# Antibody mutations at the interface with a UPF0033 protein

The target is a bacterial UPF0033 domain-containing protein: MLETADSEVDARGLRCPMPLLKAKRALNALAPGQALAVLATDSGSVRDFAVFCEQSGHELLFSDERDGVYRYLLRKV

The starting Fv has a heavy chain (HC) and a light chain (LC), each numbered sequentially: VH: QVQLQQSGPRLVRPSQTLSLTCAISGDSVSASGVMWSWIRQSPSRGLEWLGRTYFYIKLRNDYAVSVKSRITVNPDTSRNQFTLQLNSVTPEDTALYYCARINNSDTDFYIDYWGQGTLVTVSS VL: QSALTQPASVSGSPGQSITISCTGTSSNIGDDGFVSWYQQHPDKAPKVLLYDVSKRPSGVSSRFSGSKSGNTASLTISGLQAEDQADYHCSSDTTGNEWVFGGGTKLTVL

Here is the predicted structure of the unmutated complex.
Amino acid sequence: MLETADSEVDARGLRCPMPLLKAKRALNALAPGQALAVLATDSGSVRDFAVFCEQSGHELLFSDERDGVYRYLLRKV
Amino acid sequence: QVQLQQSGPRLVRPSQTLSLTCAISGDSVSASGVMWSWIRQSPSRGLEWLGRTYFYIKLRNDYAVSVKSRITVNPDTSRNQFTLQLNSVTPEDTALYYCARINNSDTDFYIDYWGQGTLVTVSS
Amino acid sequence: QSALTQPASVSGSPGQSITISCTGTSSNIGDDGFVSWYQQHPDKAPKVLLYDVSKRPSGVSSRFSGSKSGNTASLTISGLQAEDQADYHCSSDTTGNEWVFGGGTKLTVL
């Protein structure tokens, strides 16, 4: 499950608000229970996605970083 | 219902700071889901986005690369306005300056309100 | 100079359809960029016509439509009217800190 997503957004090289804006657009196209994977390089995205998921009620299933690439897995609720 | 009213000097000498103000009615400068932007227009460069200020979790600013070293855009919540400061101007900064609101609610992302424009001439 | 390329001018007769192109790169138009179009009459501020390529804000005529193919976005005006004579600007912001505009297109209605 953590490695499986129904859709993916590649937001590497993008700055706020674009990673979150693109993720919101992708989530709107998903059904409840489906998952979105997001790639980003803006370190501010860690807090942005954590706060977004907390406020929206969507689940942040996975959040990590390796070599400057941040990976998120969100489940639409 | 949203209106943006600009004010500021129309003549600025080279090397000085260009300062403009945009007063907002019908909305709050600290509102979520919007961004407050400055855009300029000249015959040689057309429309050129300069920068924006907005509240998302905290106060944020984005500035165009071409002016990043010289620009500051600040909100003023007590007066419900936002400002442009562009340092070290040259005659190439002569342009018609607009303030604008970007609608960034949900998945919307476009400029929905513009100020009336202020023609600023940079000349000795 | 402009990151997005538009024709300098186009013309059409009342009742016809015309299309204005806006060509960029894979990083601003070709990917999932947020493309918008603005109409500007002389001595007036621009006004939004379309956003997210093809969506119309409330109050904008259905005569205005938009599309994108590859690195080119297009604005189509059908049933051309005299009041459509104006400048038209495309824009995109895909990087999060660089909103770009095209050079603008002057539409003349003959």

All structures and binding effects here come from computational prediction, not measurement.

## CDR-H2, CDR-H3 and the light-chain loops

The first variant is HC Y54F, at a CDR-H2 tyrosine that rests against target C16. It is predicted to be harmless but no improvement, so the start remains the baseline, the design each new variant is built on and compared with. The phenylalanine only grazes C16, which suggests that neither the hydroxyl nor the closer contact matters much in this background.

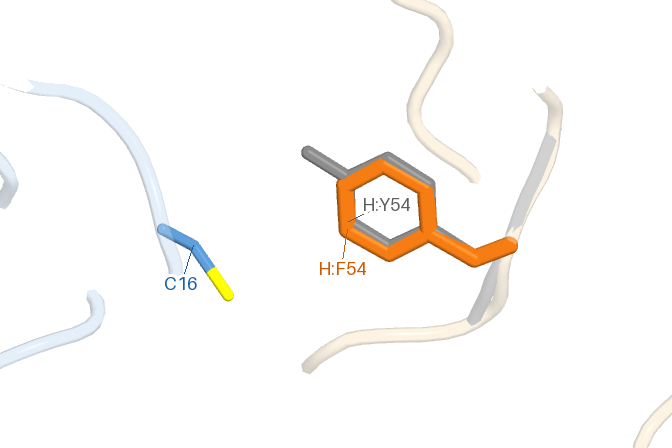
HC Y54F beside target C16, with the old binder laid onto the new pose, the old side chain in gray, the new one in orange and the target in blue. Throughout, dashed lines are the polar contacts of just the one model drawn; the description keeps to bonds found in a majority of the models.

Next is HC D106N/LC D32E. HC D106 lightly brushes target L21 and K24, while LC D32 forms salt bridges with target K22 and R25 and hydrogen-bonds to R25 through its backbone. Predicted binding is about the same, and neither mutation is kept. HC N106 stays peripheral, and LC E32 pairs only with K22. The backbone of LC D31 picks up R25, which may compensate.

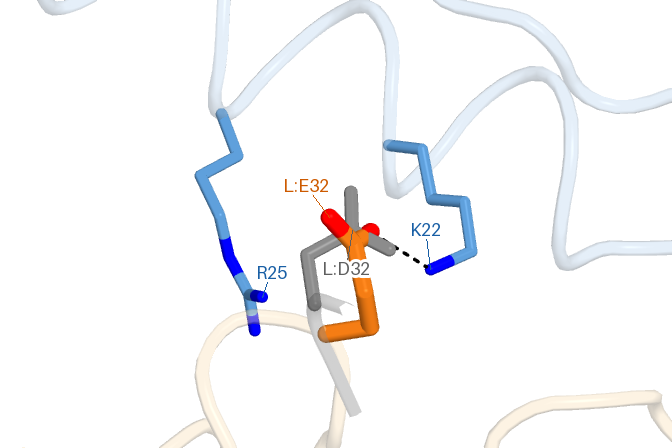
LC D32E with target K22 and R25.

In HC Y56H/LC T95S, the original tyrosine lies against target D48, and the threonine shares a backbone-to-backbone hydrogen bond with target R15. The pair is predicted to stabilize the complex and joins the baseline. HC H56 now hydrogen-bonds to D48, while LC S95 preserves the backbone bond. A polar partner for the carboxylate is a plausible explanation, though this variant cannot separate the two mutations.

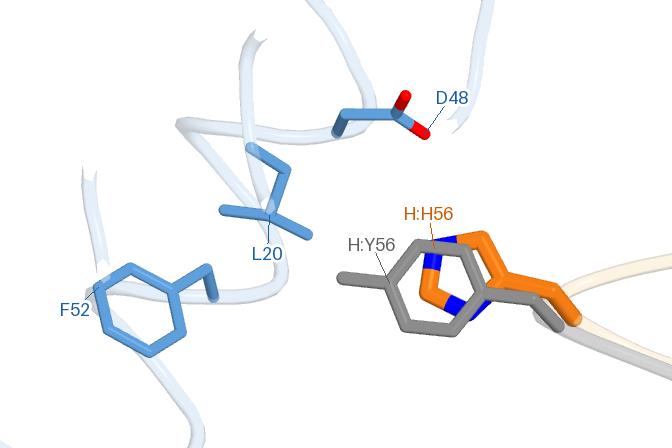
HC Y56H with target L20, D48 and F52.

## CDR-L3 and CDR-L1

LC G96Y replaces a CDR-L3 glycine that sits just within reach of target R15, C16 and M18. By the model, this variant is far less likely to bind, so glycine stays. There is no reliable pose to read contacts from. The ring may not fit so close to the target, or the loop may need glycine's backbone freedom.

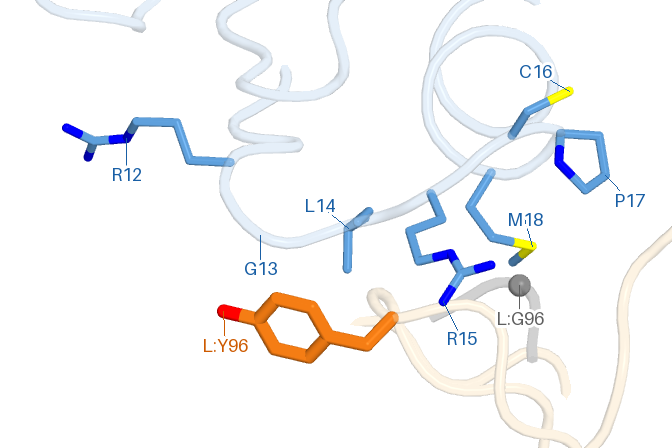
LC G96Y laid onto the earlier design's pose, with target residues R12 through M18.

LC D32W changes the aspartate whose backbone, in the current baseline, hydrogen-bonds to target K22 and R25. It is expected to hurt badly and is dropped. The model cannot place this binder with confidence. Since glutamate is tolerated in the earlier double mutation, this basic patch probably suits an acid better than a bulky aromatic.

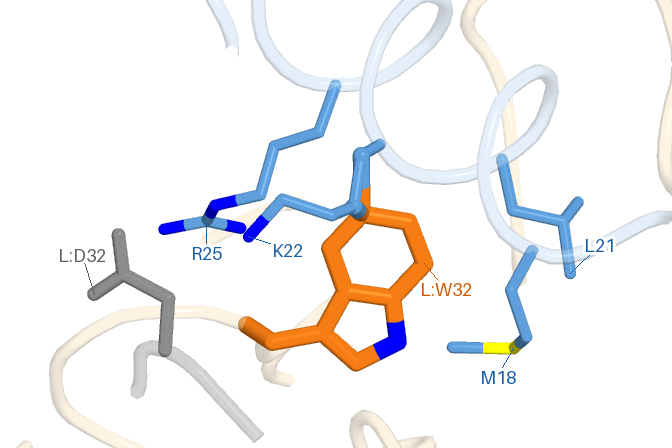
LC D32W with target M18, L21, K22 and R25.

## Along CDR-H2

HC I57R swaps out an isoleucine that leans on target R47. The variant is predicted to bind more tightly and becomes the baseline. The arginine lies along target R47 and V51 and forms a salt bridge with D48. That ion pair and the extra packing apparently outweigh the cost of bringing a positive charge near R47.

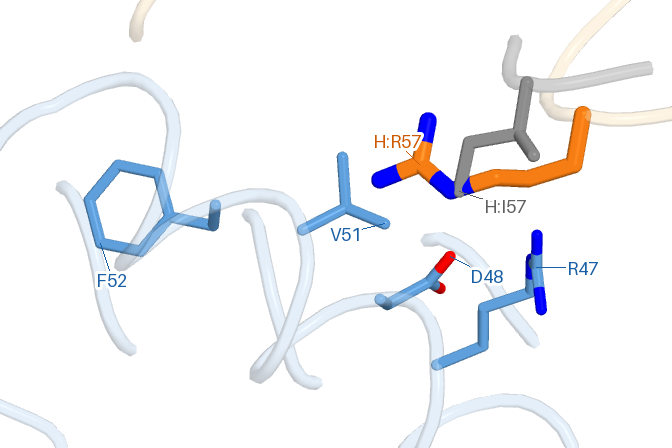
HC I57R with target R47, D48, V51 and F52.

HC H56S shortens the histidine that touches target C16 and D48 and hydrogen-bonds to the latter. The mutation is predicted to be harmful, and histidine is retained. Serine makes no consistent target contact, so polarity alone seems insufficient when the side chain is too short to reach.

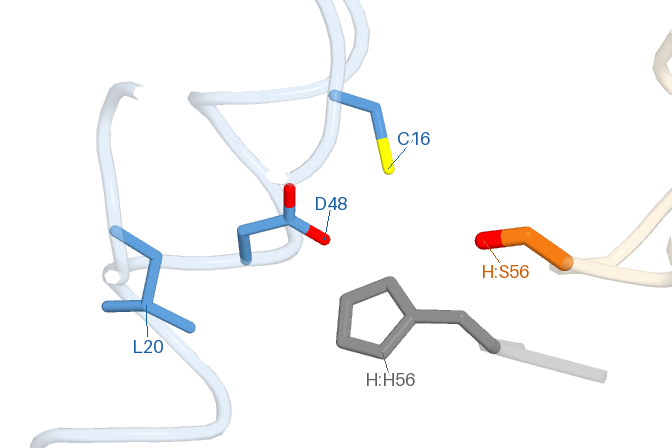
HC H56S with target C16, L20 and D48.

HC N61D alters a residue whose backbone hydrogen-bonds to target R15. The prediction hardly moves, and the baseline keeps asparagine. Aspartate makes the same bond, although LC N97 loses its packing against R15. A main-chain interaction is probably indifferent to such a similar side chain, and the added charge finds no salt bridge.

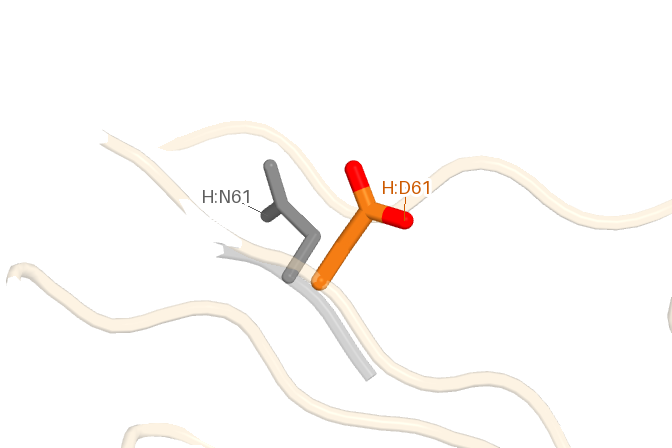
HC N61D, with no target residue close enough to draw.

## CDR-L1 and CDR-L2 at the target helix

LC D31W/F34R changes two CDR-L1 residues. The backbone of D31 hydrogen-bonds to target K22, and F34 nestles among target M18, L21, K22 and R25. The combination is predicted to destabilize the complex severely and is discarded. No dependable pose emerges. Trading an aromatic ring for a positive charge beside K22 and R25 looks unfavorable, but the tryptophan could also be responsible.

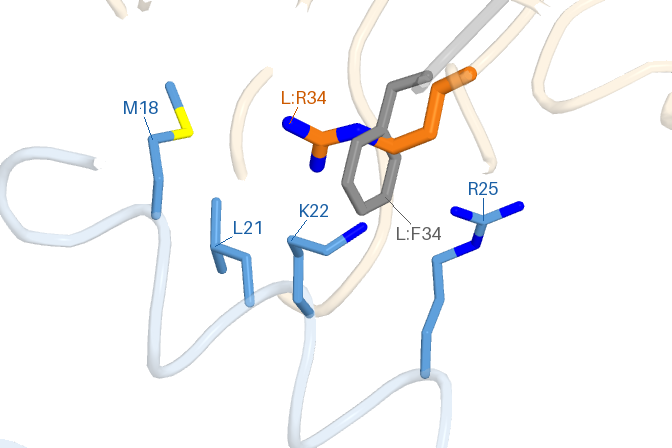
LC F34R with target M18, L21, K22 and R25.

LC D52I replaces the CDR-L2 aspartate that forms a salt bridge with target R25. This variant is predicted to bind more weakly, so aspartate stays. Isoleucine makes only glancing contact with R25, and HC R57 loses its contact with target R47. The backbone of LC G33 gains a hydrogen bond to R25, apparently too little to replace the ion pair.

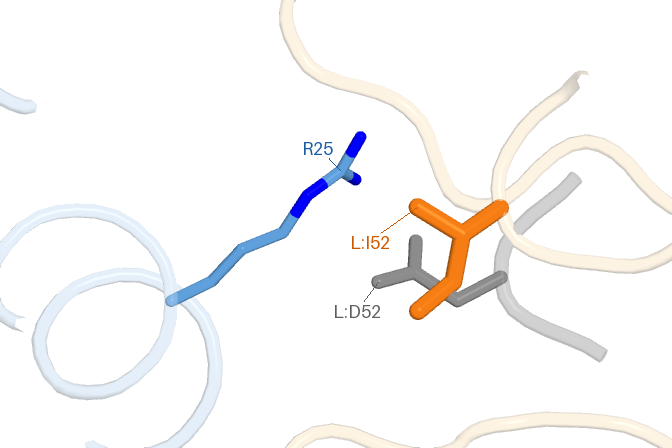
LC D52I with target R25.

## CDR-H2 around target D48

HC R57L exchanges the arginine that contacts target R47 and V51 and pairs with D48. It is expected to hurt and is not kept. Leucine touches only R47, as isoleucine does in the earlier designs. With both aliphatic residues ranking below arginine, the D48 salt bridge is the likely difference.

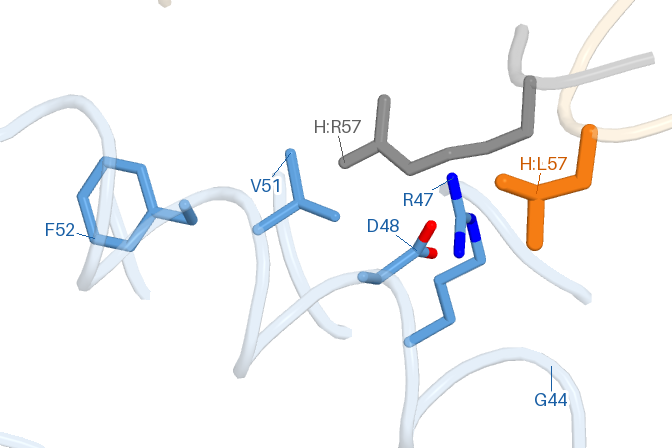
HC R57L with target G44, R47, D48, V51 and F52.

HC H56M revisits the histidine that sits against target C16 and hydrogen-bonds to D48. By the model, the variant is less likely to bind, and the baseline stands. Methionine packs against target C16 and P17, and LC N97 gains a hydrogen bond to the C16 backbone, but position 56 no longer engages D48. Of the four residues seen here, only histidine hydrogen-bonds to that carboxylate, which probably explains its advantage.

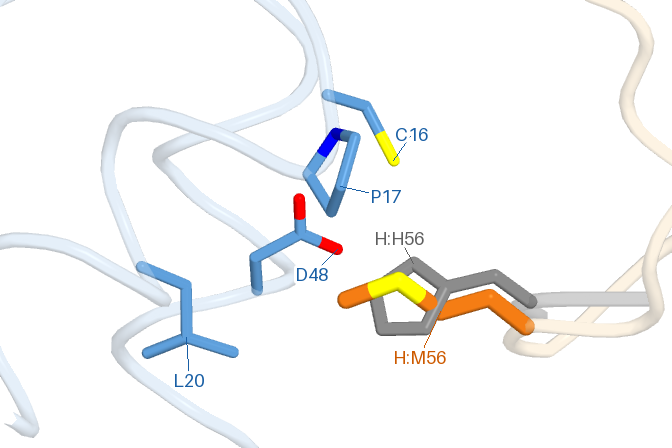
HC H56M with target C16, P17, L20 and D48.

## CDR-L1 and CDR-H3

LC D31S replaces the aspartate whose backbone hydrogen-bonds to target K22. It is predicted to bind much more tightly and is carried forward. The serine itself scarcely meets K22. Across the interface, HC Y54 and H56 now pack against target P17, and HC R60 trades its contact with target C16 for a salt bridge with D42. Removing one of two adjacent acids may let the Fv settle differently, but the local contacts do not explain so large a gain.

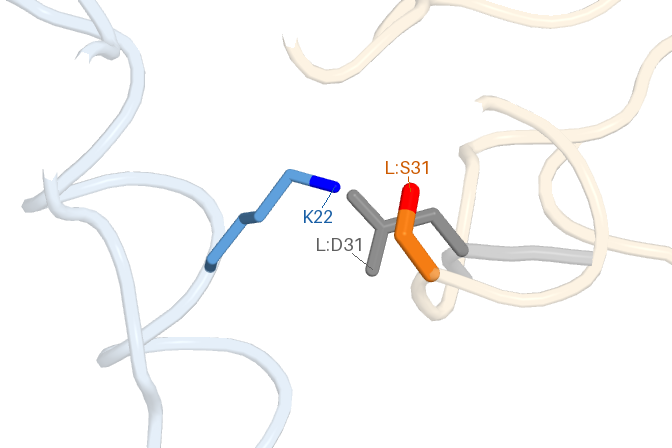
LC D31S with target K22.

HC N104M changes a CDR-H3 asparagine in faint contact with target P17 and L21. The predicted effect is neutral, so asparagine remains. Methionine settles against P17 while HC M35 loses its own contact there, suggesting that one methionine simply substitutes for the other.

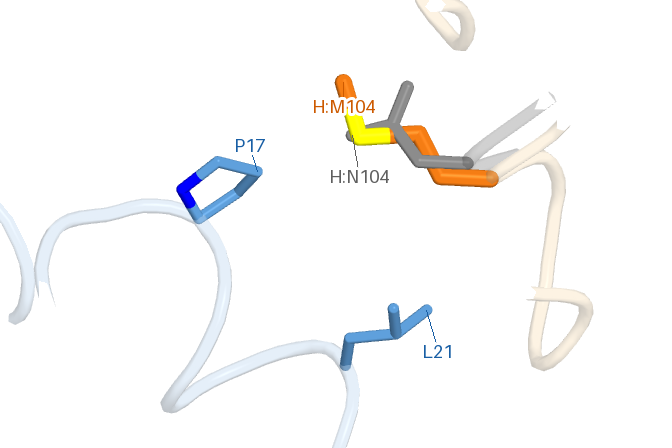
HC N104M with target P17 and L21.

In HC F109D/LC G33N, the original phenylalanine covers target M18 and L21, and the glycine skims target K22 and R25. The pair is predicted to be very harmful and is rejected. HC D109 hardly reaches M18 or L21, the backbone of LC N33 bonds to R25, and HC K68 ends up near the like-charged target R15. Losing aromatic packing on a hydrophobic patch is the likeliest cause, although neither mutation is tested alone.

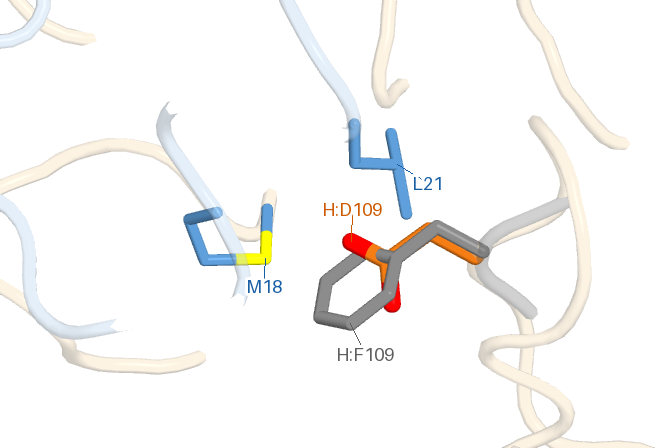
HC F109D with target M18 and L21.

HC T107I replaces a threonine lying against target K24 and R25. It is predicted to be harmless, with no gain, and is not adopted. Isoleucine touches the same two residues, so this site seems to accept a beta-branched side chain with or without a hydroxyl.

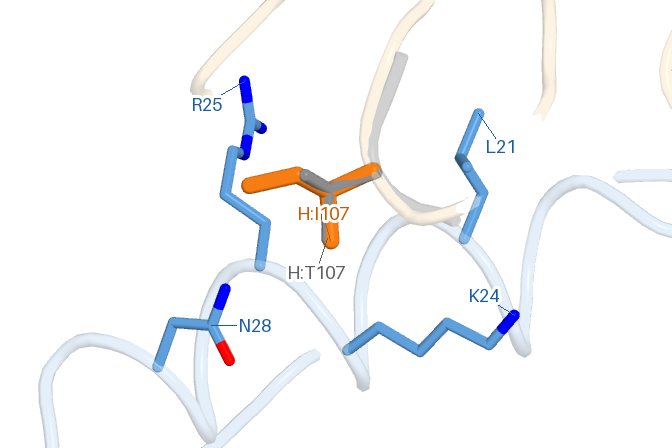
HC T107I with target L21, K24, R25 and N28.

## The whole interface

The best design carries HC Y56H/I57R and LC D31S/T95S, and is predicted to bind much more tightly than the start: VH: QVQLQQSGPRLVRPSQTLSLTCAISGDSVSASGVMWSWIRQSPSRGLEWLGRTYFHRKLRNDYAVSVKSRITVNPDTSRNQFTLQLNSVTPEDTALYYCARINNSDTDFYIDYWGQGTLVTVSS VL: QSALTQPASVSGSPGQSITISCTGTSSNIGSDGFVSWYQQHPDKAPKVLLYDVSKRPSGVSSRFSGSKSGNTASLTISGLQAEDQADYHCSSDTSGNEWVFGGGTKLTVL

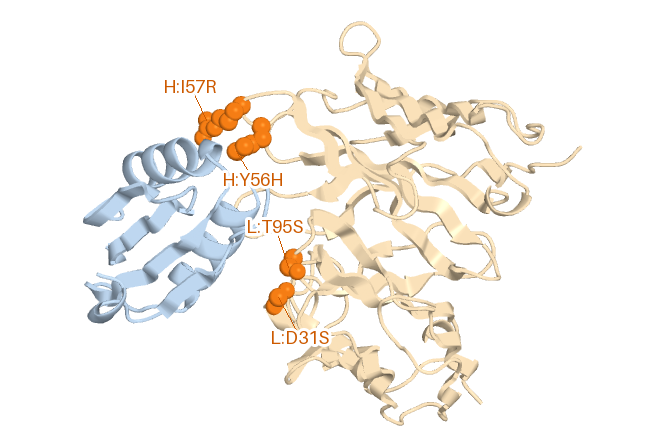
The final complex, with the target in pale blue, the binder in pale orange and the side chains that differ from the start as orange spheres.

At target D48, the predictions favor two polar partners from CDR-H2: histidine at HC 56 for a hydrogen bond and arginine at HC 57 for a salt bridge. Serine or methionine at 56 and aliphatic residues at 57 fare worse.

Along the target helix from M18 to R25, the favored designs combine aromatic packing with well-placed acids. HC F109 and LC F34 cover M18 and L21, while LC D32 and D52 pair with R25 and LC D93 pairs with K22. Avoid tryptophan at LC 32 and a hydrophobic replacement at LC 52. Charged replacements for the two phenylalanines also look risky, though that evidence comes from double mutations. Not every acid near this basic patch is useful: at LC 31, a small, neutral serine is strongly preferred to aspartate.

The target loop from G13 to P17 is held by hydrogen bonds to its backbone from LC N97 and HC Y54, a salt bridge between HC D62 and R15, and packing of HC M35, Y54 and H56 against P17. Beside this loop, the predictions favor keeping glycine at LC 96 and avoiding a large ring there.